Researcher: The target is a thioesterase family protein from the Terrabacteria group: MDYNLKLGMKYISKKIVKEEDTAAKFGSGDIYVFSTPSMVGLMENAAMNAVQSELGEKYSTVGIHLDVKHLAATPMDMEVRAEAMLKEIDGKKLVFWIEVFDEKKKIGEGYHSRFIIDKEKFMNKINMK

The starting minibinder is: GAVLASLRVDFTFDDDDGYFDVTVRLEDRDGNVRDRTRRVPLEAVLDPSDAAYLKWLAVSDFQ

Predicted structure:
Amino acid sequence: MDYNLKLGMKYISKKIVKEEDTAAKFGSGDIYVFSTPSMVGLMENAAMNAVQSELGEKYSTVGIHLDVKHLAATPMDMEVRAEAMLKEIDGKKLVFWIEVFDEKKKIGEGYHSRFIIDKEKFMNKINMK
Amino acid sequence: GAVLASLRVDFTFDDDDGYFDVTVRLEDRDGNVRDRTRRVPLEAVLDPSDAAYLKWLAVSDFQ
Repeated sequence: MDYNLKLGMKYISKKIVKEEDTAAKFGSGDIYVFSTPSMVGLMENAAMNAVQSELGEKYSTVGIHLDVKHLAATPMDMEVRAEAMLKEIDGKKLVFWIEVFDEKKKIGEGYHSRFIIDKEKFMNKINMK
Repeated sequence: GAVLASLRVDFTFDDDDGYFDVTVRLEDRDGNVRDRTRRVPLEAVLDPSDAAYLKWLAVSDFQ
């Protein structure tokens, strides 16, 4: 293997909740709060970035599993952050524990699995179709 | 406290045709469950910040 991942590698991704990130914009009502899909995107971004610098340019990861809970509502214009930590390494499968917070409270948590890919080989599969 | 939503997503790679089967299960705080399986191209799972599967999750039958 051309990389050396270690348990406990972590990353924090942050953003300010914007109108496009709200439940109202995902068609689930007229409530302008941070949507579950947007929270999941932030969680995946944090997990991907927790390992990417060690993987270099040859490798990346793709998400293969999520089991997460959205625990509390967050209004627009508040900062949110996802904190991902690498908890398991099983060959090319990586399991992350991820917690999400707004400025006041924990708002989400769960497990996310990613699979390490060789970017050139993966893109060759896609382009041959 | 109360859970606003539970979300489970599983990717099943069923062949080499350049697609995954993505199964999404969403349970909202009222106990309503929505299950959906979609075929997504491999490139959609490659970049989470531009991931088509996240856009796919935003369709009207999820939250």

Modeller: All the structures and binding effects here come from computation, not measurement.

Researcher: What does Leu7His/Leu42Glu do to the binder?

Modeller: Predicted affinity falls sharply. Leu7, on the binder's first strand, lies against target Val40 and Val68, and Leu42, on its first helix, against target Phe122 and Ile126. The mutant cannot be placed reliably. Polar side chains probably suit these greasy patches poorly, though either change could be responsible.

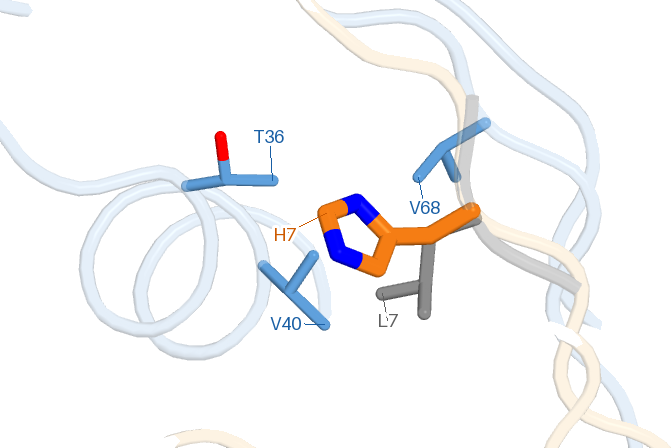
Leu7His near target Thr36, Val40 and Val68, with the old side chain gray, the new one orange and target residues blue. Only one of the repeated predictions is pictured each time, with dashes for its possible hydrogen bonds; only those that persist from model to model count as bonds in the text.

Researcher: And Glu43Gln/Gln63Gly?

Modeller: The modelled interaction is about the same. Neither side chain at binder position 43 steadily engages the target, and the terminal Gln63 only grazes target Phe26, Gly27 and Ser28, so there seems little to lose.

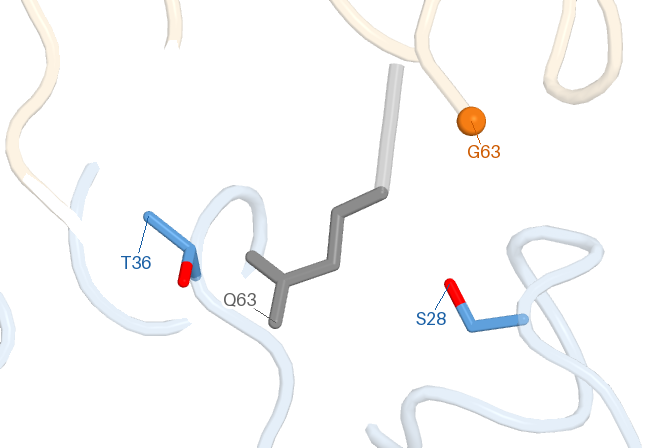
Gln63Gly with target Ser28 and Thr36.

Researcher: What about Tyr53Arg/Ala58Leu, in the second helix?

Modeller: Predicted affinity holds level. Tyr53's hydrogen bond to target Glu44 and Ala58's contact with target Phe26 both disappear, which suggests they are dispensable.

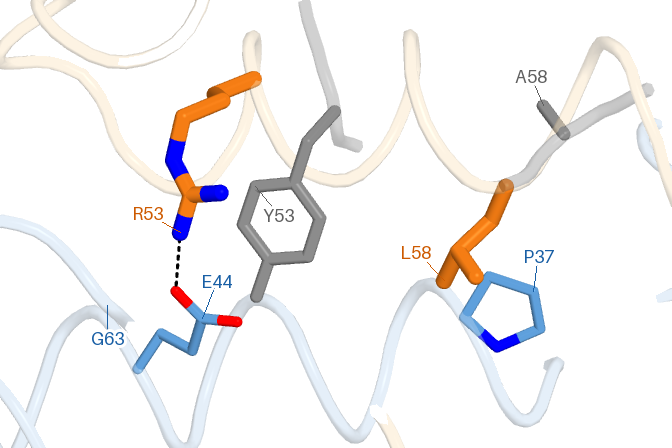
Tyr53Arg/Ala58Leu with target Pro37, Glu44 and Gly63, the old binder overlaid on the new pose.

Researcher: How does Ala2Asp/Arg8Gln fare?

Modeller: It is comparable by the score. Binder position 2 still just brushes target Leu71, while position 8, on the first strand, trades target His65 for Asp67.

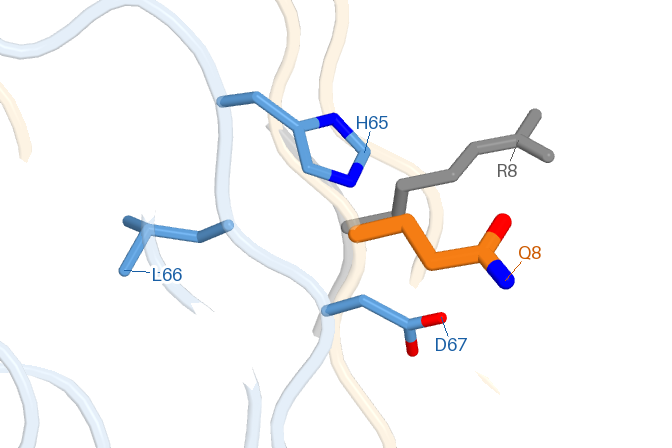
Arg8Gln beside target His65, Leu66 and Asp67.

Researcher: And Asp16Asn/Leu42Val?

Modeller: Predicted affinity hardly moves. The binder's loop loses Asp16's backbone hydrogen bond to target Lys129. Val42 still reaches target Phe122 and Ile126, so a smaller hydrophobic residue appears sufficient there.

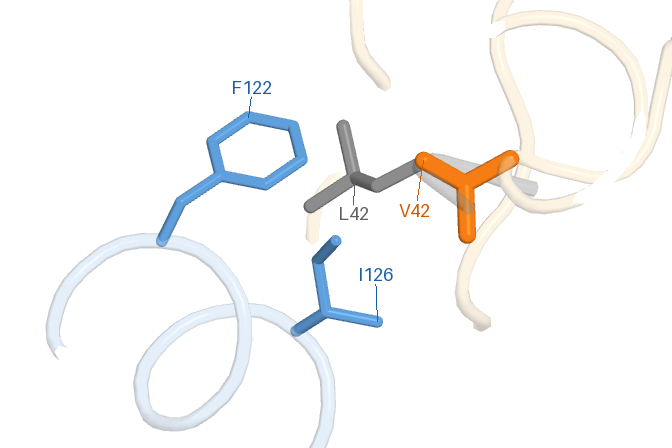
Leu42Val with target Phe122 and Ile126.

Researcher: What happens with Val9Tyr/Leu54Thr?

Modeller: The modelled interaction gets weaker. Tyr9 keeps the strand's backbone bonds and adds a hydrogen bond to target Glu44, but Thr54, in the second helix, gives up leucine's packing against target Val40. That loss, or tyrosine's bulk, may outweigh the new bond.

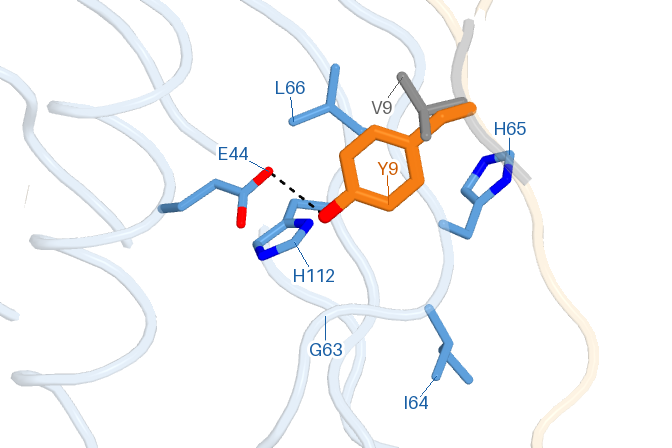
Val9Tyr among target residues including Glu44, Ile64, His65 and Leu66.

Researcher: What about Leu7Val/Asp50Ala?

Modeller: Predicted affinity rises, and this mutant replaces the starting design as the template for further changes. Val7 keeps the backbone pairing with target Val68 and now rests against target Leu66. In the second helix, Asp50 has no steady contact, whereas Ala50 and its neighbour Ala51 make backbone hydrogen bonds to target Glu44. Removing a negative charge plausibly lets the helix approach that glutamate, although neither change is tested alone.

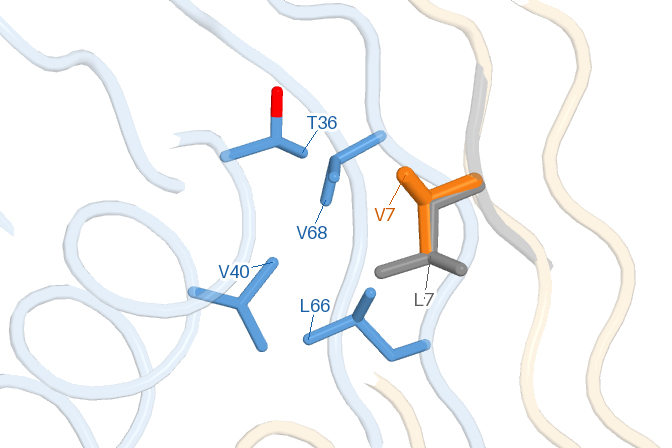
Leu7Val with target Thr36, Val40, Leu66 and Val68.

Researcher: And Arg8Leu/Lys55Leu?

Modeller: It is superior by the score and becomes the template. On the strand, Leu8 meets target Asp67 in place of His65. In the second helix, Lys55 contacts target Pro37, while Leu55 also covers Thr36 and Val40, as binder Ala51 and Leu54 lose contacts there. Leucine probably suits this largely nonpolar patch better, but the credit may be shared.

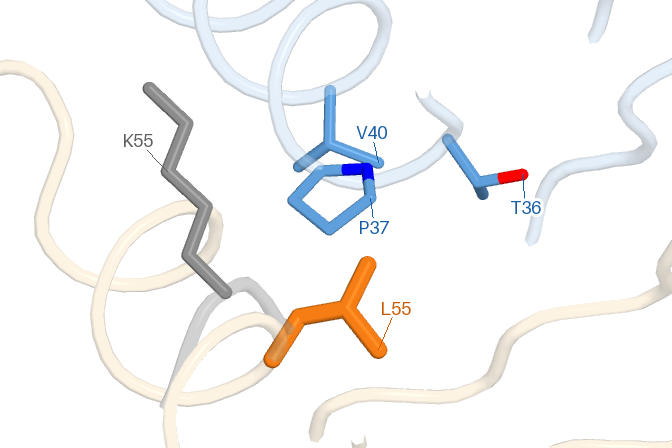
Lys55Leu with target Thr36, Pro37 and Val40, the old binder overlaid on the new pose.

Researcher: How does Ala2Leu/Leu4His do?

Modeller: The modelled interaction gets much weaker. Leu4, on the first strand, pairs backbones with target His70 and packs along His70 to Ala73. His4 merely skims His70, Leu2 finds no steady partner, and binder Val3 leaves target Lys69. This end of the strand seems to lose its anchor.

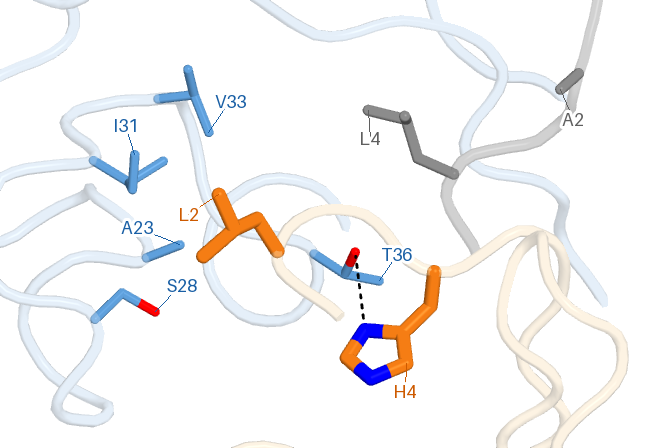
Ala2Leu/Leu4His with target Ala23, Ser28, Ile31, Val33 and Thr36, the old binder overlaid on the new pose.

Researcher: What of Leu8Met/Pro48Thr?

Modeller: It is far inferior by the score. Met8 touches target His65 instead of Asp67, and Thr48 keeps proline's contact with target Met48. However, binder Ala50 loses its bond to target Glu44, and binder Leu46 leaves target Ile126. Proline's rigidity may help the loop position both helices, though Met8 could also contribute.

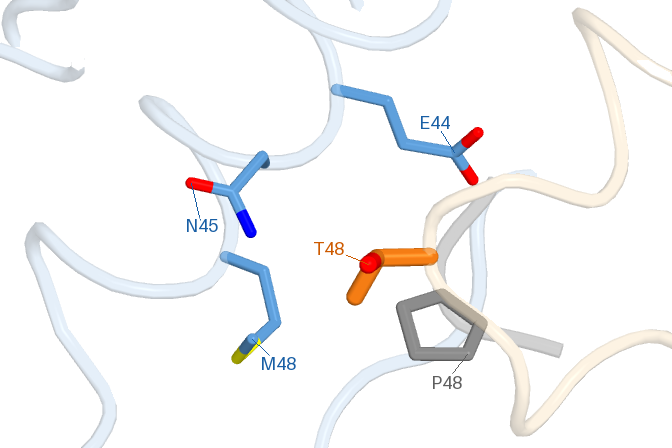
Pro48Thr near target Glu44, Asn45 and Met48.

Researcher: And Leu55Phe/Gln63Phe?

Modeller: Predicted affinity falls steeply. Phe55 retains target Pro37 and Val40 but not Thr36, and Phe63 makes no lasting contact. Ala50's bond to target Glu44 goes, as does some first-helix packing. The ring at 55 may be too bulky for the helices to settle, but its effect is not isolated.

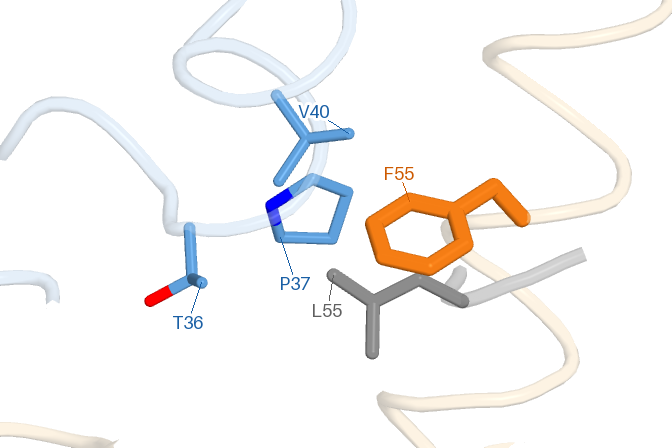
Leu55Phe with target Thr36, Pro37 and Val40.

Researcher: What does Leu4Met/Asp10Tyr give?

Modeller: A weaker modelled interaction. Met4 preserves leucine's contacts, while Tyr10, further along the strand, loses aspartate's hydrogen bond to target His65. That missing bond is the likelier cause.

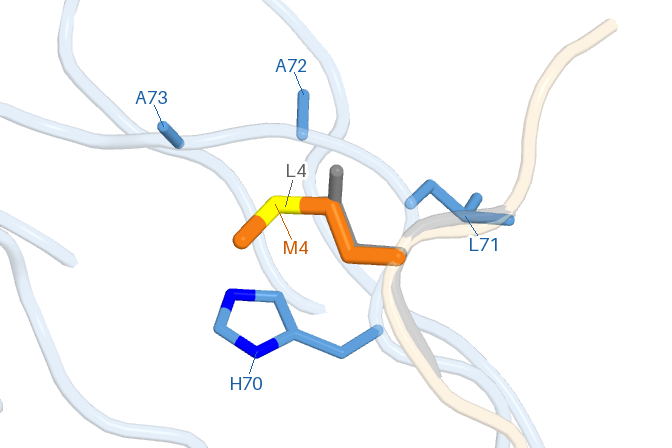
Leu4Met beside target His70, Leu71, Ala72 and Ala73.

Researcher: And Leu4Ile/Ala52Asp?

Modeller: By the score, this mutant is greatly inferior. Ile4 keeps the same partners. Ala52, in the second helix, sits against target Val40 and bonds through its backbone to target Glu44; Asp52 instead brings a negative charge close to that glutamate. The binder shifts and sheds other contacts, plausibly through repulsion.

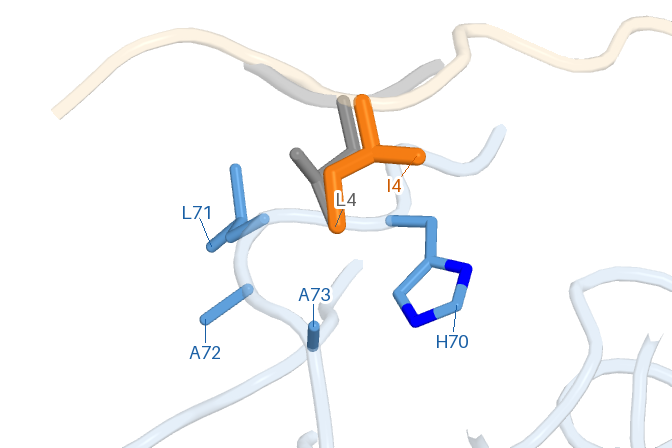
Leu4Ile beside target His70, Leu71, Ala72 and Ala73.

Researcher: How about Asp10Gln/Phe11Ile?

Modeller: The modelled interaction becomes far weaker. Gln10 bonds to the backbone of target Ile64 rather than to His65. Ile11 stays paired with target Ile64 but lacks the ring's contact with Gly63, and binder Val45 leaves target Val62 and Phe122. A flat ring may cover the glycine better, though either change could matter.

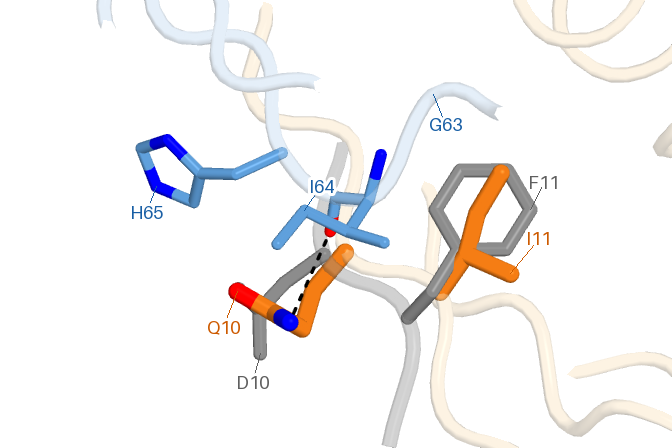
Asp10Gln/Phe11Ile with target Gly63, Ile64 and His65.

Researcher: What happens with Leu4Phe/Gln63Ala?

Modeller: Predicted affinity is essentially unchanged, so the template stays. Phe4 leaves target His70 and makes a backbone hydrogen bond to target Thr36, while binder Ala2 picks up target Ala23, Phe26 and Thr36. This alternative footing may offset the loss. Ala63 has no stable partner.

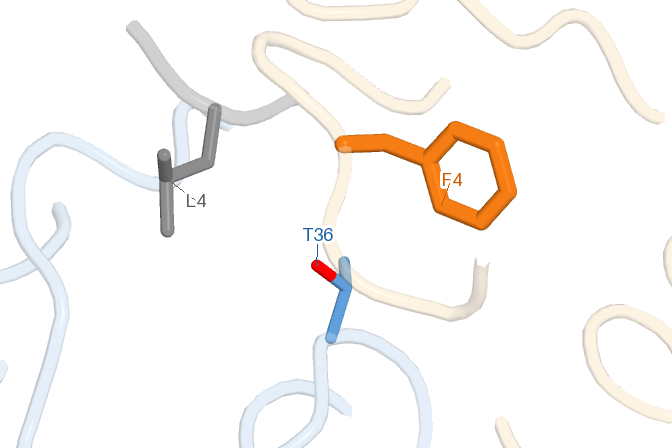
Leu4Phe with target Thr36, the old binder overlaid on the new pose.

Researcher: And Val9Met/Gly18Asp?

Modeller: The modelled interaction gets stronger, and both changes join the template. Met9 keeps valine's pairing and packing with target Leu66 and adds a backbone hydrogen bond to target His65. In the loop, Asp18 reaches target Lys129, where glycine has no steady contact. Opposite charges may help, but the two contributions cannot be separated.

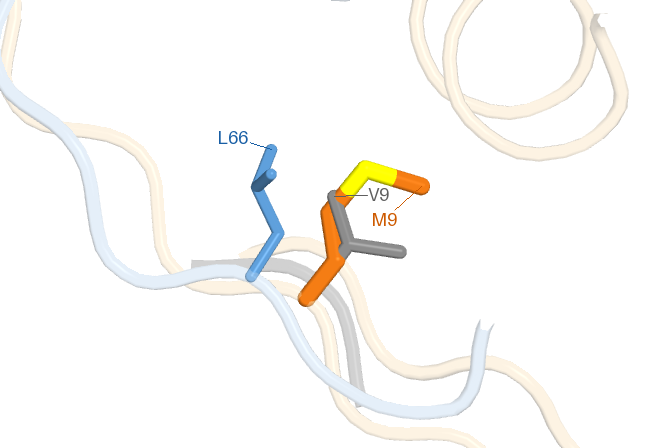
Val9Met beside target Leu66.

Researcher: Which design is best overall?

Modeller: The one carrying Leu7Val/Arg8Leu/Val9Met/Gly18Asp/Asp50Ala/Lys55Leu, which is far superior to the start by the score and has a confidently predicted interface: GAVLASVLMDFTFDDDDDYFDVTVRLEDRDGNVRDRTRRVPLEAVLDPSAAAYLLWLAVSDFQ

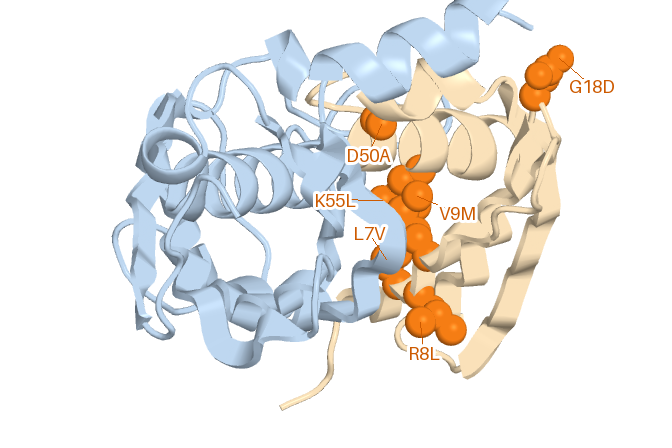
The final complex, with the target pale blue, the binder pale orange and side chains that differ from the start as orange spheres.

Researcher: What does this target want from a binder?

Modeller: The predictions favor a strand pairing with target Ile64, Leu66, Val68 and His70. Along it, they favor leucine at binder position 4, hydrophobic residues at 7 to 9, Asp10 for target His65, and Phe11 over target Gly63. An acidic loop residue at 18 appears to suit target Lys129.

Around the helices, they favor nonpolar residues at binder positions 42, 45 and 46 against target Phe122, Pro48 against target Met48, and Leu55 on target Thr36, Pro37 and Val40. Alanines at 50 to 52 seem to let the binder's backbone approach target Glu44.

Because the changes come in pairs, these preferences are inferences. The predictions argue against acidic residues near target Glu44, polar replacements at binder positions 4, 7 and 42, and aromatic rings at 9, 10 and 55.